The most distinctive residue at this site was a loop histidine, surrounded by side chains from both antibody chains. It belongs to the target, large ribosomal subunit protein bL9 from Candidatus Uhrbacteria. All structures and binding effects described here are computational predictions, not measurements.

Target sequence: MKVLLQRDVPHLGKAGEVKEVKEGYARNYLLPQGWAVVATPDAQHRRQQEADRRLRAQEAEKKDVQALAGKLKRLTVEIRVPSTPEGRLYGGIHRERIVQALKEKGIIIETQSIALSEPLKTVGSRQVGIHLKFGVTARLQIEVRGESQ

Starting antibody Fv: VH: EVQLLESGGGVVQPGGSLRLSCAASGFTFSDSNMNWVRQAPGRGLEWVSAILSIDNKTYYADSVKGRFTISRDNSKNTLYLQMNSLRAEDTAVYYCAKDALDAGYDDSDEPEDYWGQGTLVTVSS VL: DIVMTQSPLSLPVTPGEPASISCRSSQSLDSDYDNDFVDWYLQKPGQSPQLLIYLVSNRASGVPDRFSGSGSGTDFTLKISRVEAEDVGVYYCMQMLVDSITFGQGTRLEIK

Computed backbone of the complex, before any changes:
């Protein structure tokens, strides 16, 4: 008798697995407790379709993340902030400002994805690391320009 | 009548190896989950390893992982335990035991466990 | 690792009186598993262990009805309604998990 496990069953298998067991075990222990259901072709098909759908969604998301990383790698973001004549920024540039600048370019990035341990404090060209899902990383080119007066 | 008979125990030096066997009869061995359980002299029971009937999946206690290998030969109705890199703390009586309730339970009787008489393994210099 | 803790470790009992042995699992707060896979074993002097109770409360084949098991969550109890001389030995609780089995330390039941 084939059963589809609804939970982990010690010394049998994990939730979602189909197992061949004797009818006595299924009818007296697995089925009455709700630990398993009869593994009909329809029930197995639904489980396989759900697993396939989950895998496809994950693959699609990974491709989207990789494409985003490629876009970030080719992007230069200009940030204009008040500075001294020597090019020192009064307040610095924090991760939130970088997220906002990306948003102005139509790119949505979580603040925690920006690898910036200290605020940017001077004008010039800087690269800032971005850590995305699935271990994907990119470097964002930032041009910090000072505004006098 | 159900019988489980362990063999292969003996005296071995630390770092040595032994192979235990358990001959089974009186039940459908290929349908049964099998275990090794040990008991050091004057001590309690300690589970060592299991092998499942359905997929031959194996499990090991942390104390023996990487040193012991459980296996079965369904054509000979025999369970094995290969013990390598033996230590003094492995000294024990080793029992072979059948799970009372597993995928092979056929509803003919109430669940019943079976244990062998044990075989002594002594690890000493 | 999961630890099964038995109490008491030594249990002297007068024949005809009840006995109770408790077992506590360190796997107390997990919602991933029901603790339904708790068994009780008796090892009589000079013998191999034998199953008394499986799945918390079910008596194994040939086990007298004076033995009963109960419990849920992390706390499990074996009760003997009237102890007889043949009940002497060491009692073990056992929890079966997906990838392991853990025995308690044992409770030695003796006749006073």
């Amino acid at each position: 008798m084939k059963v589809l496990l609804q939970r982990d069953v010690p010394h049998l298998g994990k939730a979602g697995e189909v197992k061949e067991v004797k009818e006595g075990y299924a009818r007296n222990y697995l089925l009455p407790q709700g630990w398993a259901v009869v593994a009909t072709p329809d029930a197995q098909h639904r489980r396989q379709q759900e697993a396939d759908r989950r895998l496809r969604a994950q693959e699609a998301e990974k491709k989207d993340v990789q494409a985003l990383a490629g876009k970030l790698k080719r992007l230069t973001v200009e940030i204009r902030v008040p500075s001294t004549p020597e090019g020192r920024l009064y307040g610095g540039i924090h991760r939130e400002r970088i997220v906002q600048a990306l948003k102005e370019k139509g790119i949505i990035i979580e603040t925690q994805s920006i690898a910036l341990s200290e605020p940017l404090k001077t004008v010039g060209s800087r690269q800032v690391g971005i850590h995305l899902k699935f271990g994907v990383t990119a470097r964002l080119q930032i041009e910090v320009r000072g505004e006098s007066q | 009548e159900v019988q489980l008979l362990e063999s292969g125990g003996g005296v071995v030096q630390p770092g040595g190896s032994l192979r235990l066997s358990c001959a089974a009869s009186g039940f459908t061995f290929s349908d049964s989950n099998m275990n090794w359980v040990r008991q050091a002299p004057g001590r309690g029971l300690e589970w060592v390893s299991a092998i499942l009937s359905i997929d031959n999946k194996t499990y090991y206690a942390d104390s023996v992982k990487g040193r012991f290998t459980i296996s079965r030969d369904n054509s000979k109705n025999t369970l094995y335990l290969q013990m390598n890199s033996l230590r003094a703390e492995d000294t024990a009586v080793y029992y072979c035991a059948k799970d009372a309730l597993d995928a092979g339970y056929d509803d003919s009787d109430e669940p019943e466990d079976y244990w062998g008489q044990g075989t002594l393994v002594t690890v000493s210099s | 690792d999961i630890v099964m803790t038995q109490s008491p470790l030594s249990l002297p009992v007068t024949p005809g009186e009840p006995a109770s042995i408790s077992c506590r699992s360190s796997q107390s707060l997990d919602s991933d598993y029901d603790n339904d896979f708790v068994d009780w074993y008796l090892q009589k002097p000079g013998q191999s262990p034998q199953l008394l109770i499986y799945l918390v409360s079910n008596r194994a084949s040939g086990v007298p009805d004076r033995f009963s098991g109960s419990g849920s969550g992390t706390d499990f109890t074996l009760k003997i309604s009237r102890v007889e001389a043949e009940d002497v030995g060491v009692y073990y609780c056992m929890q079966m998990l997906v990838d392991s089995i853990t025995f308690g330390q044992g409770t030695r039941l003796e006749i006073k």

Binder residues are marked HC (heavy chain) or LC (light chain) and numbered sequentially along each chain; unmarked residues are the target's. The histidine, H11, hydrogen-bonded to HC N33 and D99. HC CDR3 ran along V21 through Y25 and reached the helical residue Y29, while LC CDR1 covered R7 through P10 and W35. Each variant was compared with the template, the best design up to that point.

## Variant 1: HC D102E and A103V

I'd call HC D102E with A103V a predicted loser for binding. HC A103 had rested against V21 and made a backbone hydrogen bond to K22, while HC D102 only grazed Y25. The variant could not be placed reliably. A branched valine may crowd that close backbone approach, though the glutamate could also be responsible.

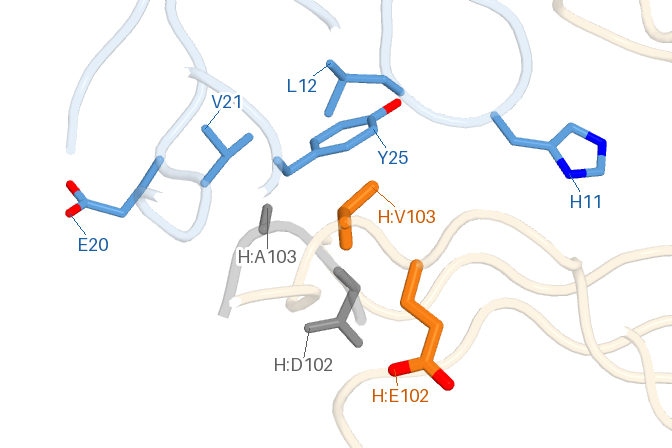
HC A103V and D102E near target V21 and Y25, with old side chains gray, new ones orange and target residues blue. In every panel, a dashed line is a polar contact in that particular model; the description keeps to bonds found in a majority of the models.

## Variant 2: HC D99E and LC I101M

HC D99E with LC I101M was a predicted gain for binding and became the template. The longer glutamate kept the hydrogen bond to H11 and added side-chain packing, while the methionine touched H11 as the isoleucine had. LC V98 also gained a backbone hydrogen bond to it. The pair probably enclosed the histidine more snugly.

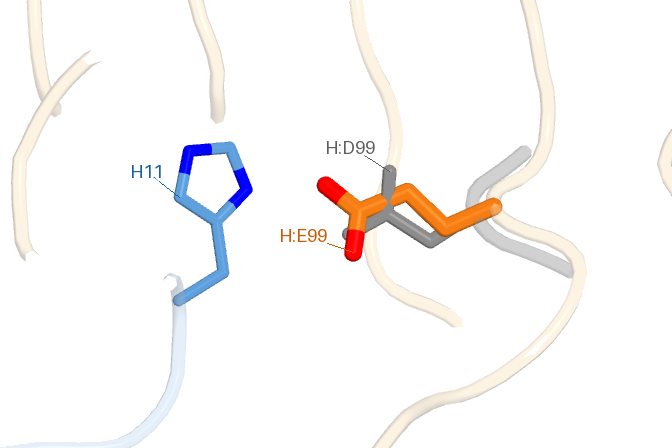
HC D99E beside target H11.

## Variant 3: HC D102L, LC Y33F and F37R

Once HC D102L and LC Y33F and F37R were introduced, the predicted interaction weakened sharply, and no dependable placement emerged. LC F37 had covered V9, P10 and W35, whereas the other replaced residues only brushed the target. Putting arginine on that nonpolar patch, near the positive R7, seems the likeliest problem.

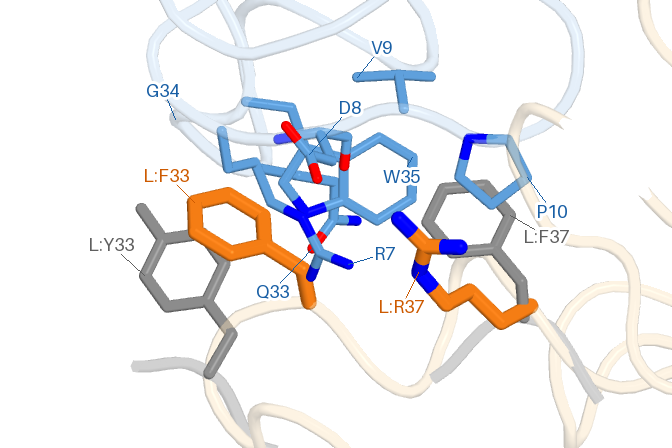
LC Y33F and F37R laid onto the earlier pose, near target R7, V9, P10 and W35.

## Variant 4: HC N35D, D102V and Y105W

The combination of HC N35D, D102V and Y105W strongly reduced predicted affinity. HC Y105 had lain along G24, Y25 and Y29, bonded to the Y25 backbone; HC N35 and D102 had been marginal contacts. Tryptophan might be too bulky there, or the new aspartate might repel HC E99, but without a trustworthy complex I could not tell.

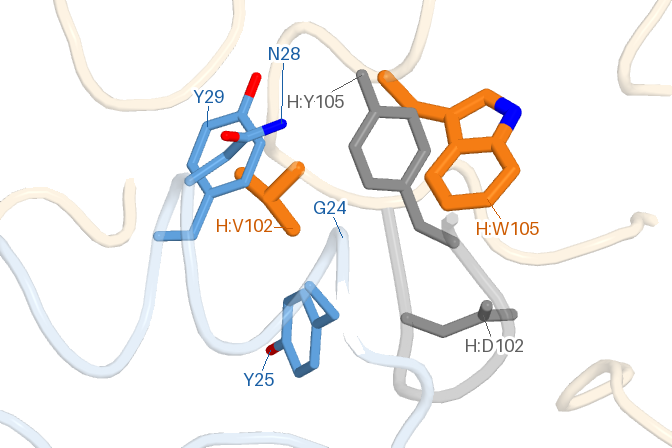
HC Y105W and D102V laid onto the earlier pose, near target G24, Y25 and Y29.

## Variant 5: HC P111M, LC F37Y and M96Q

I'd count HC P111M with LC F37Y and M96Q as a predicted loser. HC M111 made fuller contact with Y29, and LC Q96 added a hydrogen bond to H11. However, LC Y37 lost V9, and HC Y105 left G24. Making LC 37 and 96 more polar beside P10 may have cost more than the hydrogen bond returned.

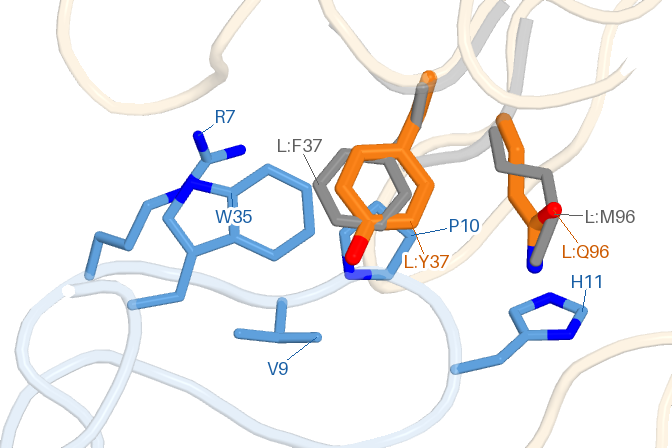
LC F37Y and M96Q near target V9, P10, H11 and W35.

## Variant 6: HC D31S, D55Y and L101H

HC D31S, D55Y and L101H together were a large predicted loss, leaving the binder's position uncertain. The aspartates had formed salt bridges with K22 and K19, respectively, and the leucine had nestled against Y25 and Y29. Removing those charges while making a hydrophobic contact polar plausibly undermined several supports at once.

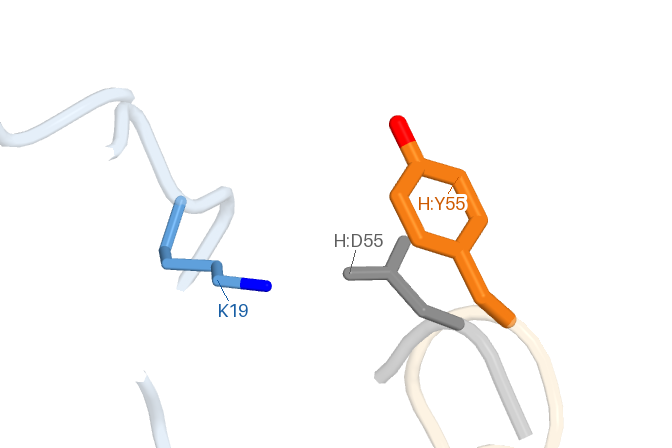
HC D55Y laid onto the earlier pose, beside target K19.

## Variant 7: HC L101V, A103F, Y105F and LC N35S

With HC L101V, A103F, Y105F and LC N35S in place, the computed interaction weakened greatly, and no convincing complex formed. LC N35 had made no stable contact, but the HC residues had gripped V21, Y25 and Y29. I suspect phenylalanine overfilled the alanine's space, while valine may have fallen short of the tyrosines.

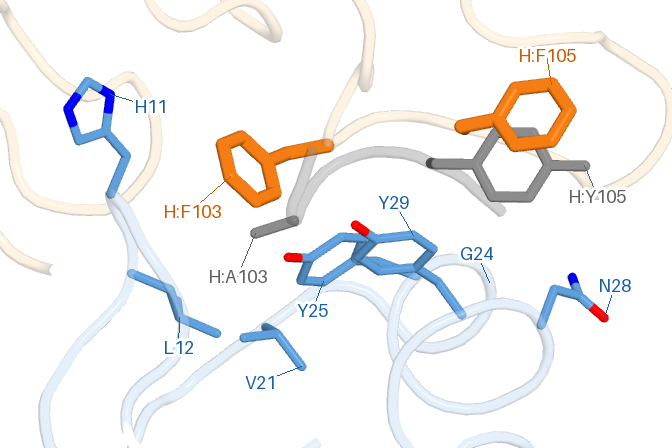
HC Y105F and A103F near target V21, G24, Y25 and Y29.

## Variant 8: HC Y105L and LC L55Y

HC Y105L with LC L55Y was roughly neutral for predicted affinity, so the template stayed. HC L105 kept the Y25 backbone bond and the Y29 contact, and LC Y55 still met Y29 and W35. LC F37 gained R7, but HC L101 lost Y25 and LC Y54 lost its hydrogen bond to Y29. The aromatic ring at HC 105 appeared dispensable.

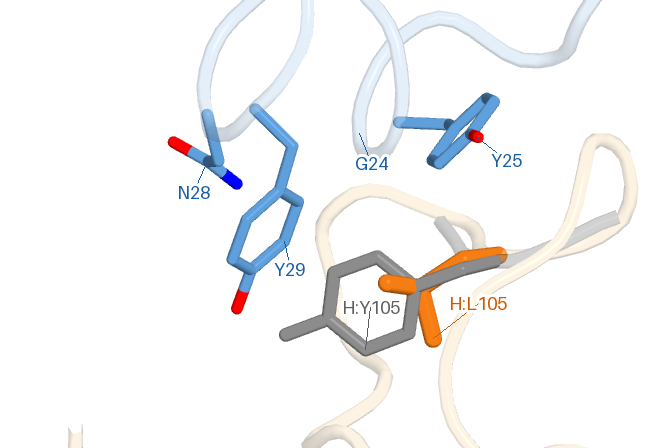
HC Y105L near target G24, Y25 and Y29.

## Variant 9: HC A103L and LC N35S

I'd call HC A103L with LC N35S a heavy predicted loser. The model found no reliable arrangement. Since LC N35 had not steadily touched the target, suspicion fell on the leucine, which probably could not fit against V21 while preserving the backbone bond to K22.

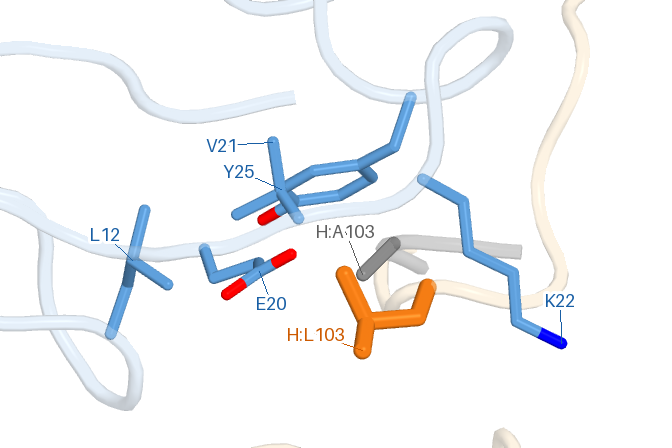
HC A103L near target L12, V21, K22 and Y25.

## Variant 10: HC L101I, LC Y33F and N35S

HC L101I with LC Y33F and N35S was a predicted loss. The isoleucine retained Y25 and Y29, LC F33 settled against R7 and W35, and LC S35 stayed clear of the target. Yet LC Y54 lost Y29 altogether, and HC Y105 lost G24. Isoleucine's different branching may have disturbed the packing around Y29.

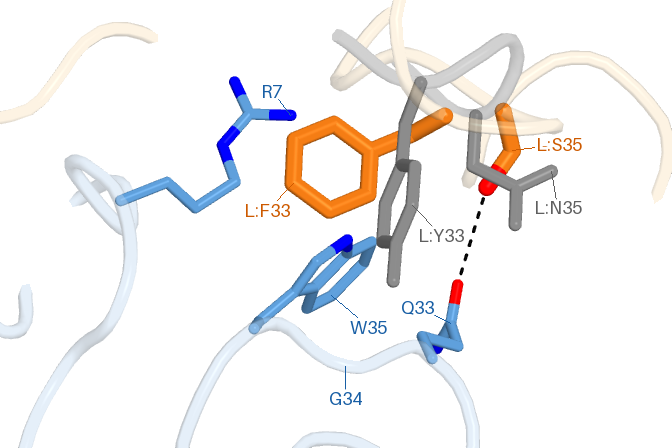
LC Y33F and N35S near target R7, Q33 and W35.

## Variant 11: HC A50G, A103P and D107E

Once HC A50G, A103P and D107E went in, the modelled interaction weakened. The proline kept V21 and the K22 backbone bond and added L12 and Y25. HC E107 reached G24 and formed a salt bridge with R27, while HC G50 gave up a faint touch on H11. These mostly richer contacts did not explain the result.

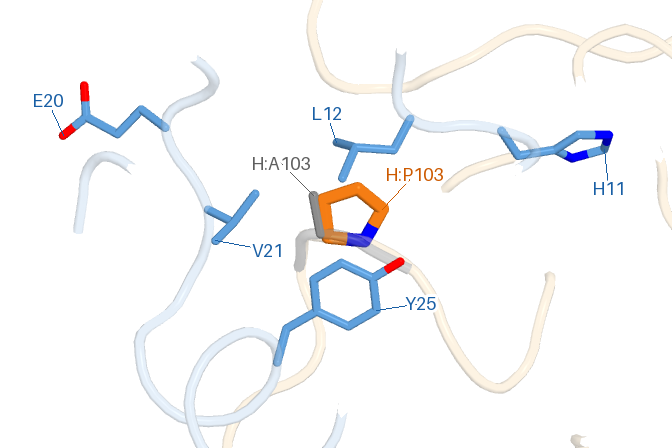
HC A103P near target L12, V21 and Y25.

## Variant 12: HC Y105L and LC D30N

The HC Y105L, LC D30N variant left predicted affinity about the same and was not kept. LC 30 made no steady contact in either form. The leucine lay against Y25 and Y29 and hydrogen-bonded through its backbone to G24 and Y25. HC D107 gained a bond to the G24 backbone but approached the similarly charged E23, perhaps offsetting the benefit.

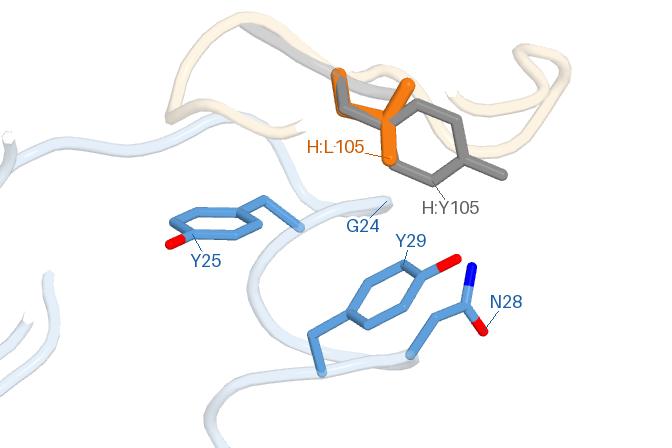
HC Y105L beside target G24, Y25, N28 and Y29.

## Variant 13: HC A103L and LC F37H

I'd rate HC A103L with LC F37H a major predicted loser, again without a credible placement. Leucine replaced the small residue against V21, and a smaller, polar ring replaced the phenylalanine over V9, P10 and W35. Either could have sufficed, although both HC A103L variants behaved this way.

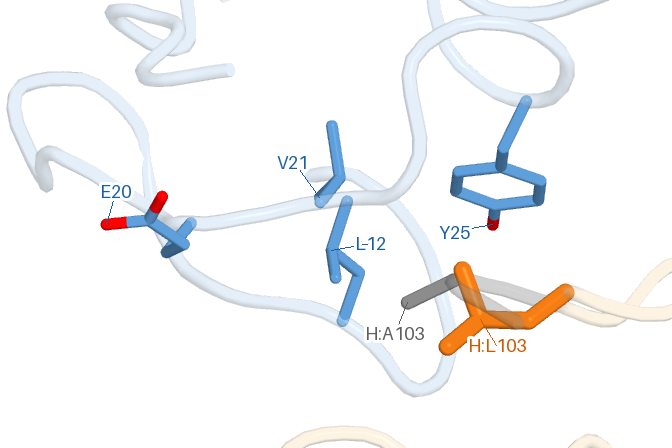
HC A103L near target L12, E20, V21 and Y25.

## Variant 14: HC Y105L, LC D34E and Y54F

HC Y105L with LC D34E and Y54F was a predicted gain and became the template. HC L105 again bonded to the G24 and Y25 backbone, with HC D107 drawn in beside E23. LC E34 gained a hydrogen bond from its backbone to R7, and LC F54 stayed against Y29 without the hydroxyl's hydrogen bond. Because the earlier HC Y105L variants were neutral, the LC substitutions probably contributed, alone or with the leucine.

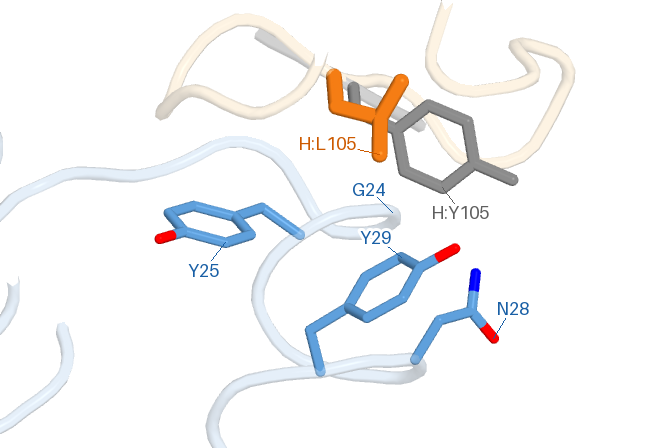
HC Y105L alongside target G24, Y25 and Y29.

## Variant 15: HC D55E, K57T, LC L55Y and V98A

Once HC D55E and K57T and LC L55Y and V98A were introduced, the predicted interaction strengthened, and this became the template. LC Y55 kept Y29 and W35 and now hydrogen-bonded to Y25, which it had not done in variant 8. HC E55 lost the K19 salt bridge, HC T57 remained out of contact, and LC A98 let go of D8 and H11. Meanwhile, HC Y59 and LC D99 gained contacts with H11, and LC F37 reached R7. These gains apparently outweighed the losses, though no substitution was isolated.

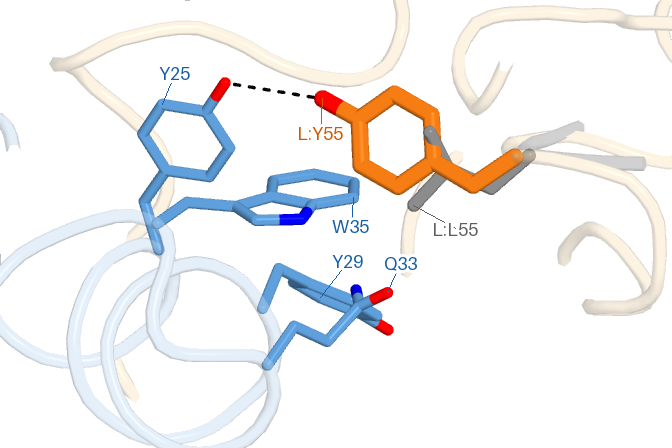
LC L55Y near target Y25, Y29 and W35.

## Variant 16: HC D31I, I54F, L101A and LC D99P

HC D31I, I54F and L101A with LC D99P greatly reduced predicted affinity. The substitutions removed the K22 salt bridge, the leucine's hold on Y25 and Y29, and the LC D99 bonds to H11 and K14. The binder moved elsewhere, with HC I31 on K63, HC F54 on A67, L68 and K71, and LC P99 at R74. I read that shift as a sign that the original site had lost too much support.

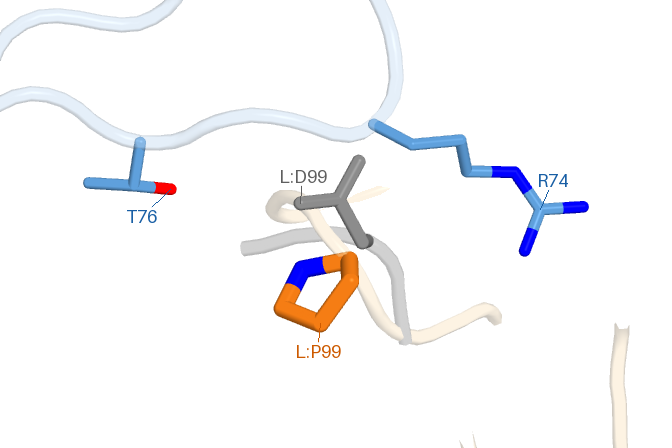
LC D99P near target R74 and T76, with the old binder laid onto the new pose.

## Variant 17: HC A50G, LC F37M and M96L

I'd call HC A50G with LC F37M and M96L a predicted loser. LC L96 retained P10 and H11, but LC M37 held only P10 and W35, losing R7 and V9. HC G50 again dropped its light contact with H11. A flexible methionine probably covered this patch less well than a flat ring.

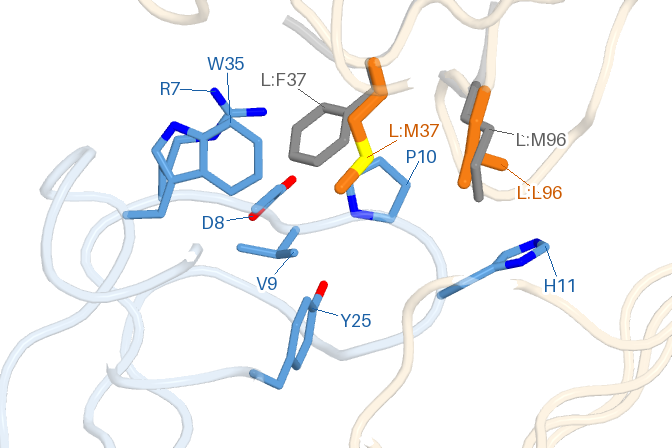
LC F37M and M96L near target R7, V9, P10, H11 and W35.

## What the target wants

The best design was variant 15, which carried HC D55E, K57T, D99E and Y105L with LC D34E, Y54F, L55Y, V98A and I101M. It was predicted to bind far better than the start, with moderate confidence in its interface.

Final sequence: VH: EVQLLESGGGVVQPGGSLRLSCAASGFTFSDSNMNWVRQAPGRGLEWVSAILSIENTTYYADSVKGRFTISRDNSKNTLYLQMNSLRAEDTAVYYCAKEALDAGLDDSDEPEDYWGQGTLVTVSS VL: DIVMTQSPLSLPVTPGEPASISCRSSQSLDSDYENDFVDWYLQKPGQSPQLLIFYVSNRASGVPDRFSGSGSGTDFTLKISRVEAEDVGVYYCMQMLADSMTFGQGTRLEIK

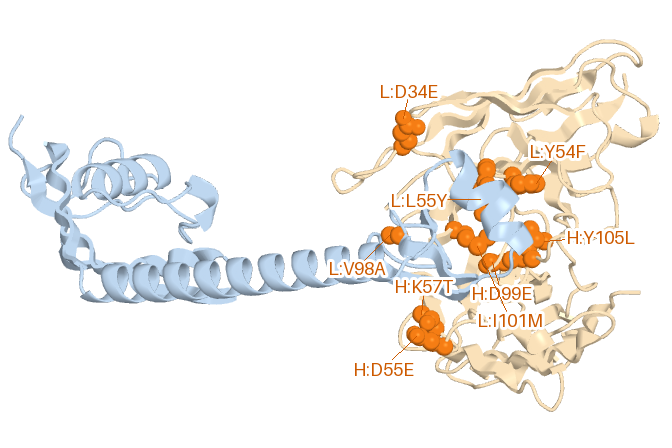
The final complex, with the target pale blue, the binder pale orange and side chains that differ from the start as orange spheres.

Because substitutions always came in groups, preferences at single positions remain inferences. The predictions favored enclosing H11 with hydrogen bonds from HC N33, HC E99 and LC D99, and with packing from HC L52 and Y59 and LC M96 and M101. They favored hydrophobic side chains around Y25 and Y29: leucines at HC 101 and 105, phenylalanine at LC 54, and a tyrosine at LC 55 that could also form a hydrogen bond.

HC 103 did best as alanine, close enough to pair backbones with K22, and LC 37 as phenylalanine over V9, P10 and W35. Acidic residues suited the basic rim, with HC D31 at K22, HC D107 at R27, LC D36 at R7 and LC D99 at K14, although the K19 salt bridge was expendable.

The predictions argued against bulk at HC 103, polar or flexible replacements for LC F37, and stripping several salt bridges together. Every variant that replaced HC L101 or D102 also fared worse, even though the latter hardly touched the target, so both are best left alone.